# Edits to a nanobody against a Nocardia DUF6573 family protein

The target is a DUF6573 family protein from Nocardia, possibly a single domain of it: MFENAEVIHSYTRAQAIAEGFLFDVTEAARAEQFRLPVALAPHAYAEAIDYDDNTDAHTARITAVLSAARAAIRDLPESAYRGEFQIDRGEGDAEPDLLTLIAHCGPSDQGEPVITIMRPADD

The starting nanobody, numbered sequentially along its chain: QVQLQESGGGLVQPGGSLRLSCAASGDISSFKATGWYRQSPGKQRELVATIESDGSTFHVYSVKGRFTISRENAKNAWYLQMNSLKPEDTGVYYCHASLGRFNASWGQGTQVTVSS

This is the structural model for those sequences.
Amino acid sequence: MFENAEVIHSYTRAQAIAEGFLFDVTEAARAEQFRLPVALAPHAYAEAIDYDDNTDAHTARITAVLSAARAAIRDLPESAYRGEFQIDRGEGDAEPDLLTLIAHCGPSDQGEPVITIMRPADD
Amino acid sequence: QVQLQESGGGLVQPGGSLRLSCAASGDISSFKATGWYRQSPGKQRELVATIESDGSTFHVYSVKGRFTISRENAKNAWYLQMNSLKPEDTGVYYCHASLGRFNASWGQGTQVTVSS
Repeated sequence: MFENAEVIHSYTRAQAIAEGFLFDVTEAARAEQFRLPVALAPHAYAEAIDYDDNTDAHTARITAVLSAARAAIRDLPESAYRGEFQIDRGEGDAEPDLLTLIAHCGPSDQGEPVITIMRPADD
Repeated sequence: QVQLQESGGGLVQPGGSLRLSCAASGDISSFKATGWYRQSPGKQRELVATIESDGSTFHVYSVKGRFTISRENAKNAWYLQMNSLKPEDTGVYYCHASLGRFNASWGQGTQVTVSS
């Protein structure tokens, strides 16, 4: 019946992770009590994780982002698909350096729910 | 589907400059964001710079002050001016266009090598 139907190849979340466009943080997110896969969008990663030359801090910064996102999601109604939160890039120093991010829950490649952390401007 | 092609890569000494160009096969005026990524051997592809349709730019920390992204909608093209190049800038540079959330097109890449 549909032998001549054209299949349009679309850019998938799996491809985005494989190519480094999305940063898959699902393993770290499980430790922070997430039940869904979680990835960071590129601008969010650059501003929240990789914002100076201190690469030794990246793992702790990923944990801090996920902890803040989880706390924000916990306070949302069950029907919410989007939560806004802040992290402090000053890391406890006297001068806070606040960055606003969102956690967005939406369908992935096969319709399964996944979480993407991004800047509000990237939503 | 829009096709993207990079040009301008090559071998350059530390401290040198290169200008990368990305040509799109179609109209880019409706693209929300266009940009450049790079991939060094053994590392994941990483963001370098983006420029949005409204002219807003973003440059990652490691290239701020050295690299400048620009965009010419009338020519369906965008550019990366790379100054004060360092060996750490060595990698394959990919142009990138965002058509929507997680809907993107990539070029095939151009090699930039910074070596003494």

All structures and binding effects described here are computed predictions, not measurements.

Design 1. R101K changes the binder's CDR3 residue Arg101, which packs against and hydrogen-bonds to target His104 and forms a salt bridge with Asp123. The design is predicted to bind worse than the starting nanobody, which remains the baseline. No reliable pose emerges, but positive charge alone appears insufficient to replace arginine's flat, hydrogen-bonding guanidinium group.

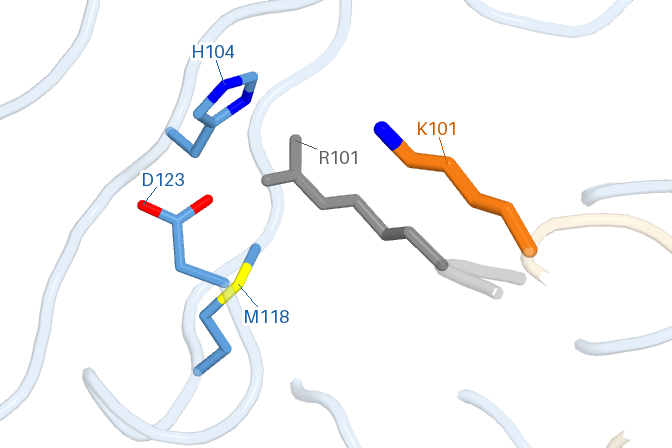
Close-up of R101K with target His104, Met118 and Asp123, showing the old side chain in gray, the new one in orange and target residues in blue. The close-ups each come from a single predicted structure, whose polar contacts are dashed; the text goes by what most predictions agree on, which may be fewer bonds.

Design 2. R101Y puts a neutral aromatic ring in place of the same arginine, the partner of target His104 and Asp123. Predicted binding is reduced. Tyr101 rests against target Met118, which probably does not compensate for the lost hydrogen bond and salt bridge.

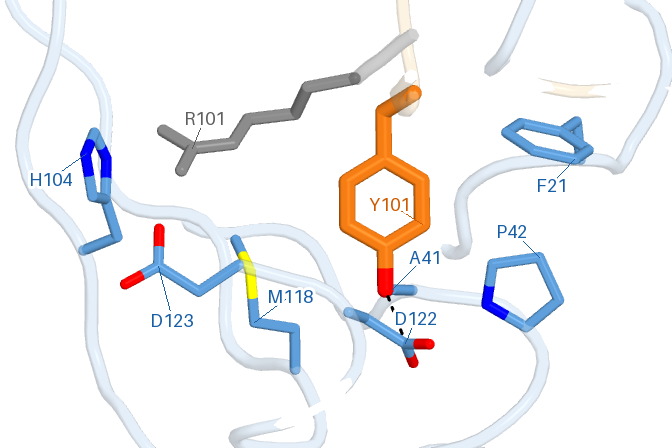
R101Y with target Phe21, Ala41, Pro42, His104, Met118, Asp122 and Asp123.

Design 3. R101W exchanges Arg101, with its links to target His104 and Asp123, for the largest aromatic residue. The modelled interface deteriorates sharply. The binder's placement becomes uncertain, so poor accommodation of the rigid indole is only a possible explanation.

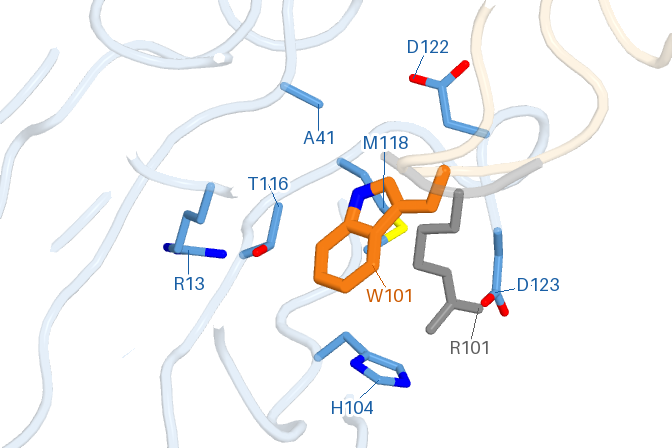
R101W among target Arg13, Ala41, His104, Thr116, Met118, Asp122 and Asp123.

Design 4. F58W enlarges the binder's CDR2 residue Phe58, which lies against His43, Ala46 and Glu47 on a target helix. The edit is expected to reduce affinity substantially. There is no dependable pose to inspect, though the larger ring may fit this helical surface poorly.

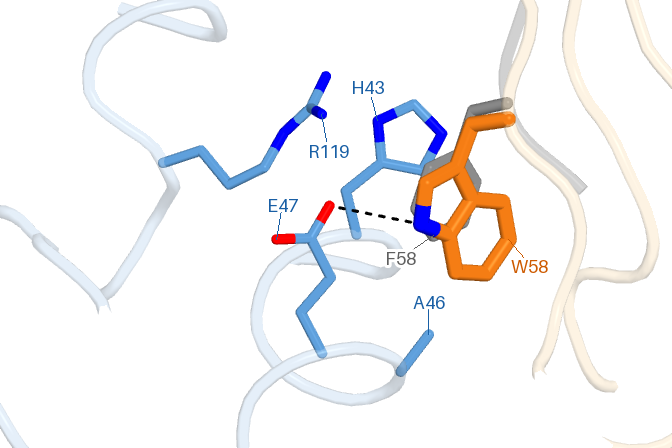
F58W beside target His43, Ala46, Glu47 and Arg119.

Design 5. F58H places a smaller, polar ring where Phe58 meets target His43, Ala46 and Glu47. This design is predicted to bind much worse, and its orientation on the target is unresolved. Aromaticity alone seems inadequate, perhaps because imidazole offers less nonpolar surface than a phenyl ring.

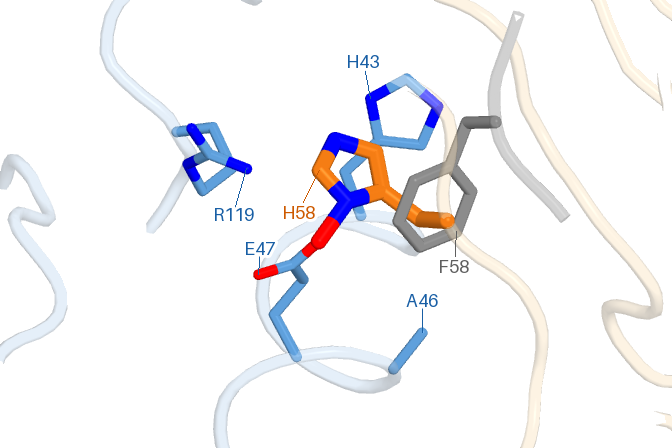
F58H with target His43, Ala46, Glu47 and Arg119.

Design 6. T50L/R101S alters both CDR2 and CDR3. Binder Thr50 touches and hydrogen-bonds to target His43, while Arg101 engages His104 and Asp123. Predicted binding is greatly reduced, with no trustworthy pose. Leucine cannot make a side-chain hydrogen bond and serine cannot form a salt bridge, but the effects of the two edits cannot be separated.

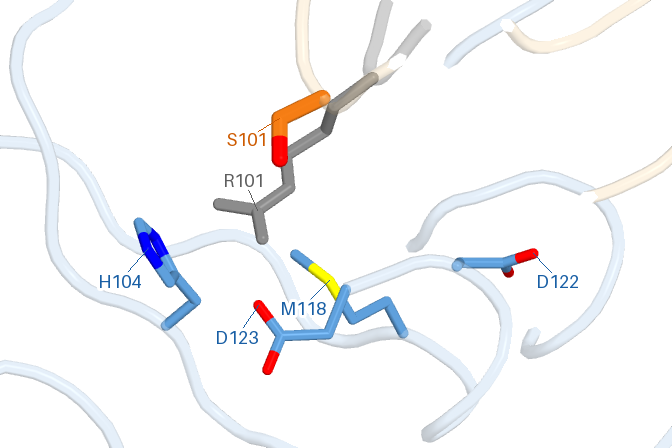
The R101S edit of this pair, with target His104, Met118, Asp122 and Asp123.

Design 7. F58Y adds a hydroxyl to the ring that packs against target His43, Ala46 and Glu47. The edit is predicted to impair binding severely. The complex cannot be modelled with confidence, leaving the cause open. Even this small addition may crowd the site or bury a polar group without a partner.

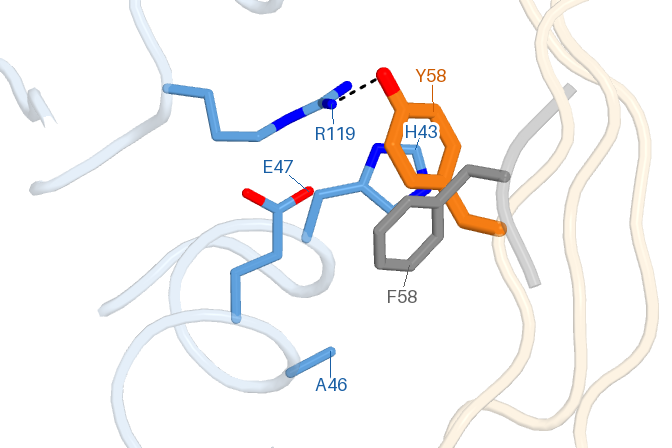
F58Y next to target His43, Ala46, Glu47 and Arg119.

Design 8. T50S removes a methyl group from binder Thr50, which both packs against target His43 and hydrogen-bonds to it. The modelled interface improves, and this design becomes the baseline. Ser50 keeps the hydrogen bond without the packing contact. The hydroxyl is probably the useful part, and a smaller residue may let it approach the histidine more easily.

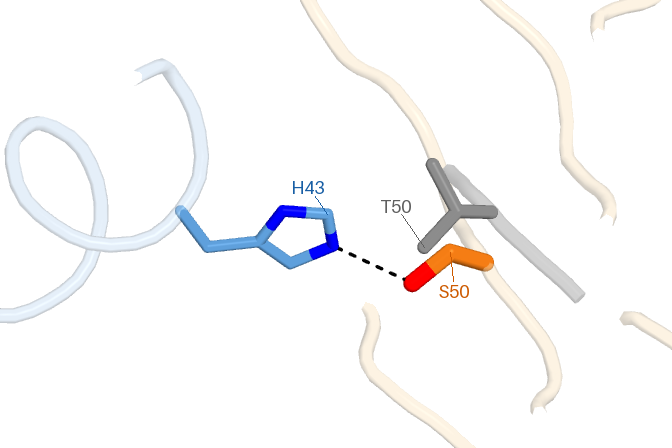
T50S with target His43.

Design 9. F58K substitutes a flexible, positively charged chain for the ring lying on target His43, Ala46 and Glu47. The design is predicted to bind far worse than the baseline. Although Glu47 offers an opposite charge, no convincing pose results, suggesting that the ring's packing is worth more than a potential salt bridge.

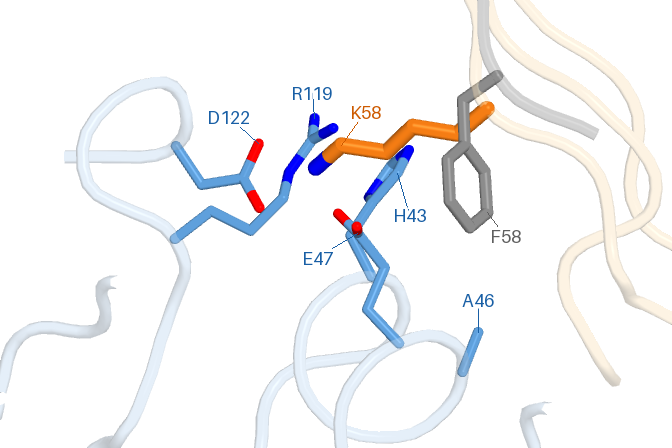
F58K, overlaid on the earlier design's pose, with target His43, Ala46, Glu47, Arg119 and Asp122.

Design 10. S50V/F58T introduces two branched side chains in CDR2, where Ser50 hydrogen-bonds to target His43 and Phe58 covers His43, Ala46 and Glu47. The pair is expected to reduce affinity greatly, and the pose is unreliable. Removing a hydroxyl and a ring from around the same histidine is a plausible cause, though neither edit can be singled out.

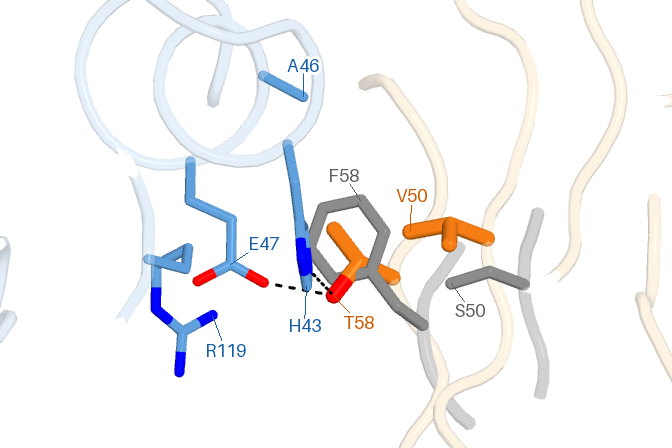
S50V/F58T with target His43, Ala46, Glu47 and Arg119.

Design 11. S50Q lengthens the polar side chain that hydrogen-bonds to target His43. Predicted binding is reduced. Gln50 bonds to target Asp122 instead, and the pose shifts. Binder Arg45 loses its backbone hydrogen bond with target Glu19, and binder Glu52 loses its salt bridge with Arg119. Glutamine seems too long to preserve the existing arrangement.

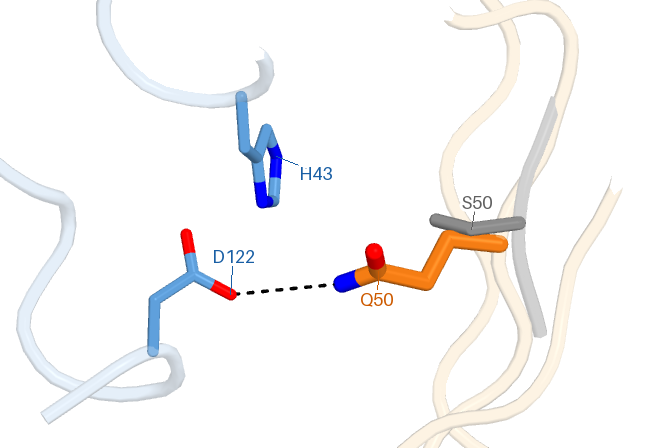
S50Q with target His43 and Asp122.

Design 12. R101L/F102L places two leucines in CDR3. Arg101 contacts target His104 and Asp123, whereas Phe102 only grazes Tyr11. The design is predicted to bind better and is the new baseline. In a shifted pose, Leu101 packs against target Phe21, Leu22, Ala41 and Thr116. Leu102 lies against Arg13 and Phe21 and makes a hydrogen bond with Ser10 involving the backbone. This largely nonpolar packing probably outweighs the lost salt bridge, although the gain belongs to the pair.

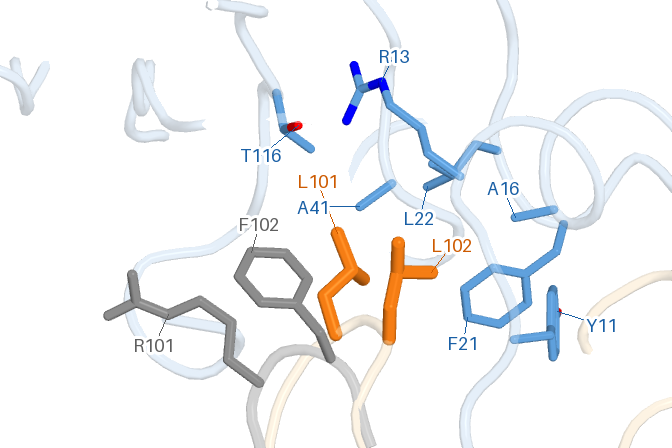
R101L/F102L among target Tyr11, Arg13, Ala16, Phe21, Leu22, Ala41 and Thr116.

Design 13. L101W enlarges the leucine that touches target Phe21, Leu22, Ala41 and Thr116. The modelled interface deteriorates. Trp101 keeps the last three contacts but trades Phe21 for Met118. Elsewhere, binder Leu99 reaches target Ile8, and Leu102 gains a backbone hydrogen bond with Tyr11. These additions do not rescue the design, so a compact fit against Phe21 may matter more than size.

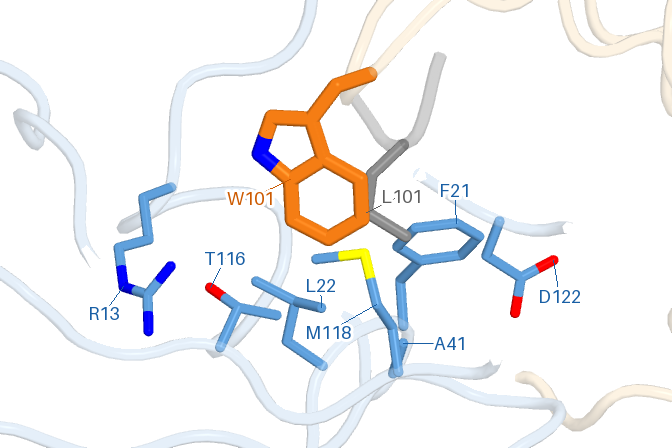
L101W with target Arg13, Phe21, Leu22, Ala41, Thr116, Met118 and Asp122.

Design 14. F58N puts a short amide in place of the ring spanning target His43, Ala46 and Glu47. The edit is predicted to impair binding. Asn58 touches only His43, which supports the inference that phenylalanine provides the right shape and nonpolar area to cover this stretch of helix.

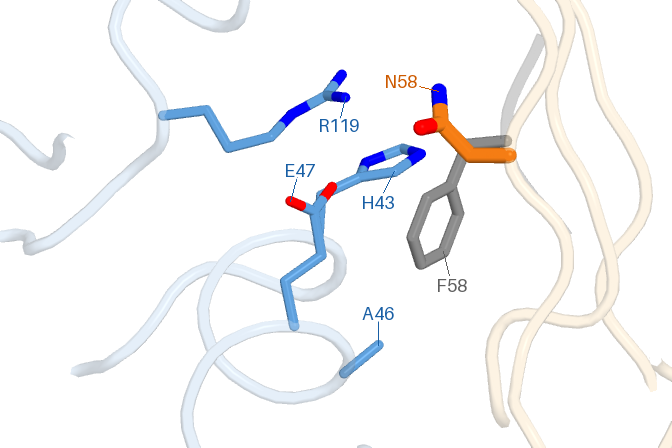
F58N beside target His43, Ala46, Glu47 and Arg119.

Design 15. A33E adds a carboxylate in CDR1, where Ala33 has no consistent contact with the target. The edit is expected to enhance affinity and is carried into the baseline. Glu33 packs against and hydrogen-bonds to target His43 and forms a salt bridge with Arg119, which likely outweighs repulsion from nearby Asp122. In the binder's framework, Arg45 gains a salt bridge with target Glu19, Glu46 comes near the like-charged Asp50, and Gln44 loses contact with Ala18 and Glu19.

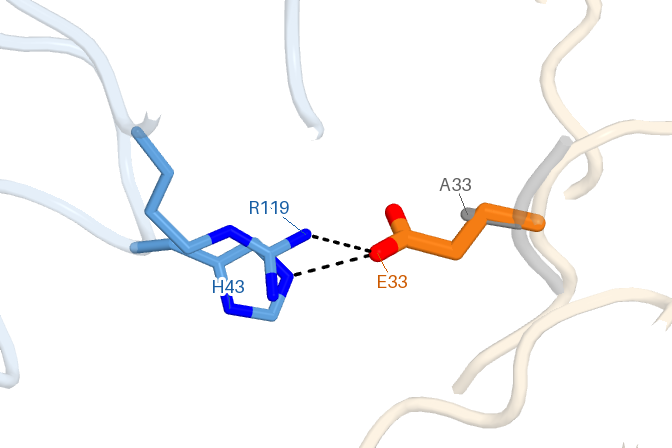
A33E with target His43 and Arg119.

Design 16. K32R retains the charge of CDR1 Lys32, which hydrogen-bonds to the backbone of target Ala121. Predicted binding is essentially unchanged, and the baseline keeps lysine. Arg32 preserves that bond and adds a salt bridge with target Asp122, but it also sits close to target Arg119. The attraction and repulsion may cancel.

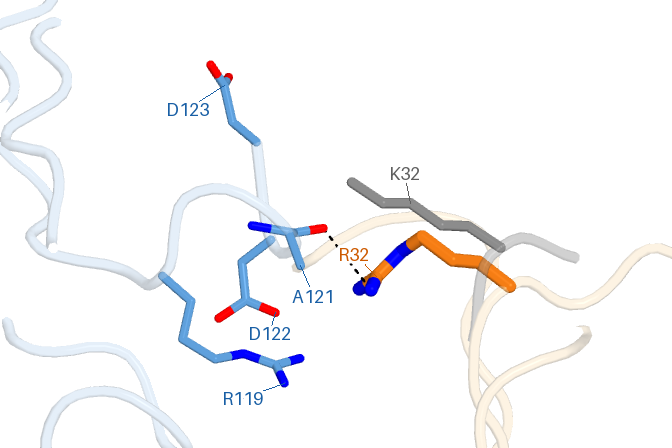
K32R with target Arg119, Ala121, Asp122 and Asp123.

Design 17. L101R/L102M restores arginine at 101 and introduces methionine next to it. In the current baseline, Leu101 packs against target Phe21 and Ala41, while Leu102 touches Arg13 and Phe21 and shares a backbone hydrogen bond with Tyr11. The design is predicted to bind worse. Arg101 finds no lasting partner, and Met102 packs only against Tyr11. Both positions lose Phe21, a likely cost that cannot be divided between the edits.

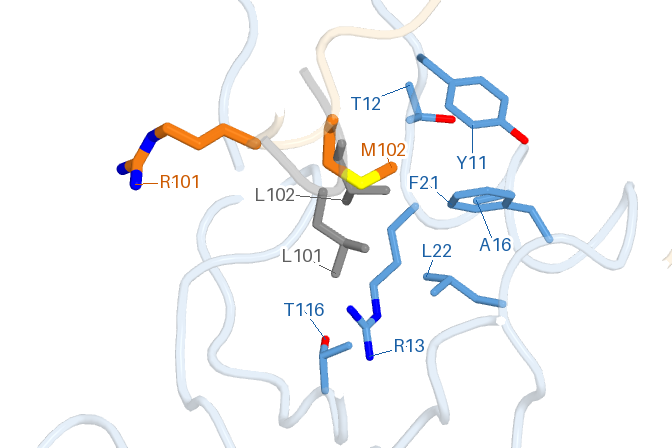
L101R/L102M among target Tyr11, Thr12, Arg13, Ala16, Phe21, Leu22 and Thr116.

Design 18. S50Y places a hydroxyl-bearing ring at the position that hydrogen-bonds to target His43. The modelled interface deteriorates markedly. Tyr50 packs against target His43 and Arg119 and hydrogen-bonds to Glu47 and Arg119, and binder Gln44, Leu99 and Asn103 also gain contacts. However, the binder's Glu33 loses its salt bridge with Arg119, Lys32 its bond to Ala121, and Gln5 its packing on Phe2. The ring probably disrupts a better polar network than it creates.

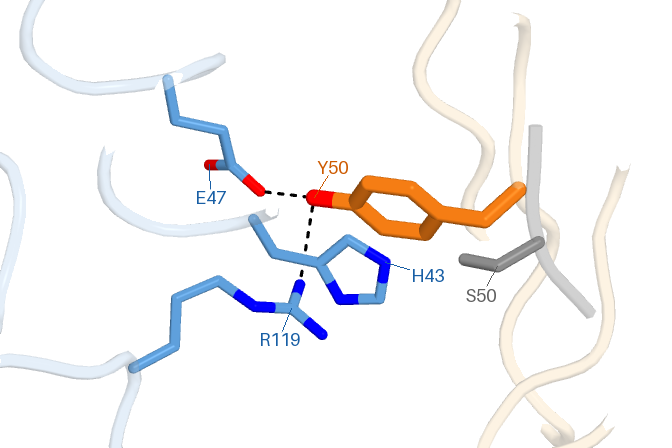
S50Y with target His43, Glu47 and Arg119.

Design 19. L101A shortens the side chain that rests on target Phe21 and Ala41. Predicted binding is reduced. Ala101 makes no persistent contact, and neighboring Leu102 loses its packing against target Arg13 and Phe21. Binder Gln5 also leaves target Phe2, and binder Glu52 approaches the like-charged Asp122. Leu101 therefore appears both to bind directly and to help seat its neighbor.

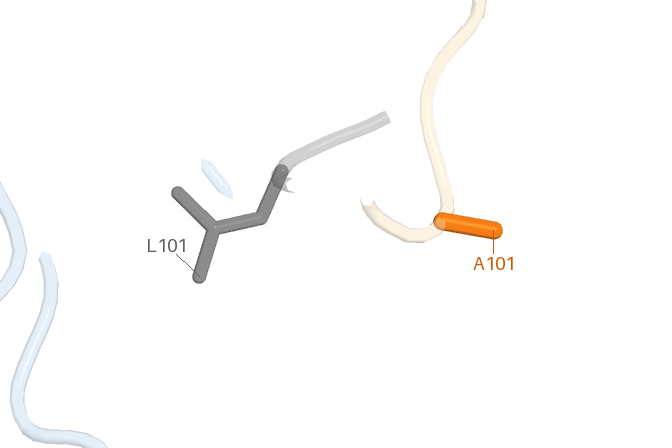
L101A, with the earlier binder overlaid on the new pose.

The best design overall is design 15, which carries A33E/T50S/R101L/F102L. It is predicted to bind far better than the starting nanobody, and its interface is modelled with confidence.

Its sequence is: QVQLQESGGGLVQPGGSLRLSCAASGDISSFKETGWYRQSPGKQRELVASIESDGSTFHVYSVKGRFTISRENAKNAWYLQMNSLKPEDTGVYYCHASLGLLNASWGQGTQVTVSS

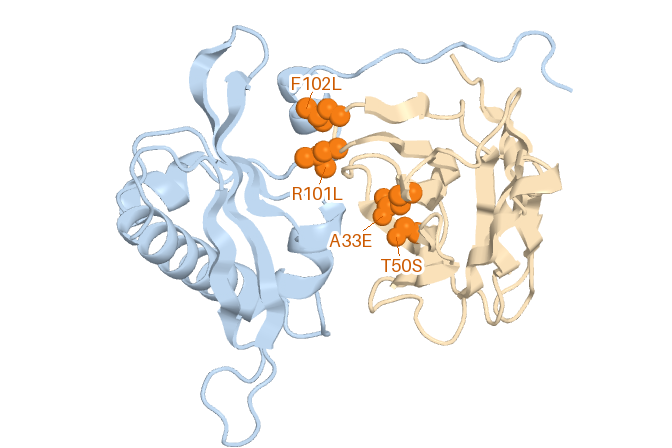
The whole final complex, with the target in pale blue, the binder in pale orange and the side chains that differ from the start as orange spheres.

The predictions favor a binder that engages two main regions of this target. Around target His43 and Arg119, they favor a small hydroxyl at binder position 50, a glutamate at 33 that reaches both residues, and phenylalanine at 58 to cover the helix. Binder Glu52 also pairs with Arg119, and lysine and arginine serve about equally at 32. Around target Phe21, they favor medium-sized aliphatic side chains, with leucines at 101 and 102.

Residues that were never edited complete the modelled interface. Binder Tyr37, His96 and Trp106 also pack against Phe21, Leu47 lies on Pro42 and His43, Arg45 pairs with Glu19, and Tyr61 covers Tyr51, Asp52 and Asp53.

The predictions argue against long or bulky residues at 50, against tryptophan or alanine in place of Leu101, and against every tested replacement of Phe58, even tyrosine. They also discourage adding contacts at the expense of existing ones, particularly the packing on Phe21 and the salt bridges to Arg119.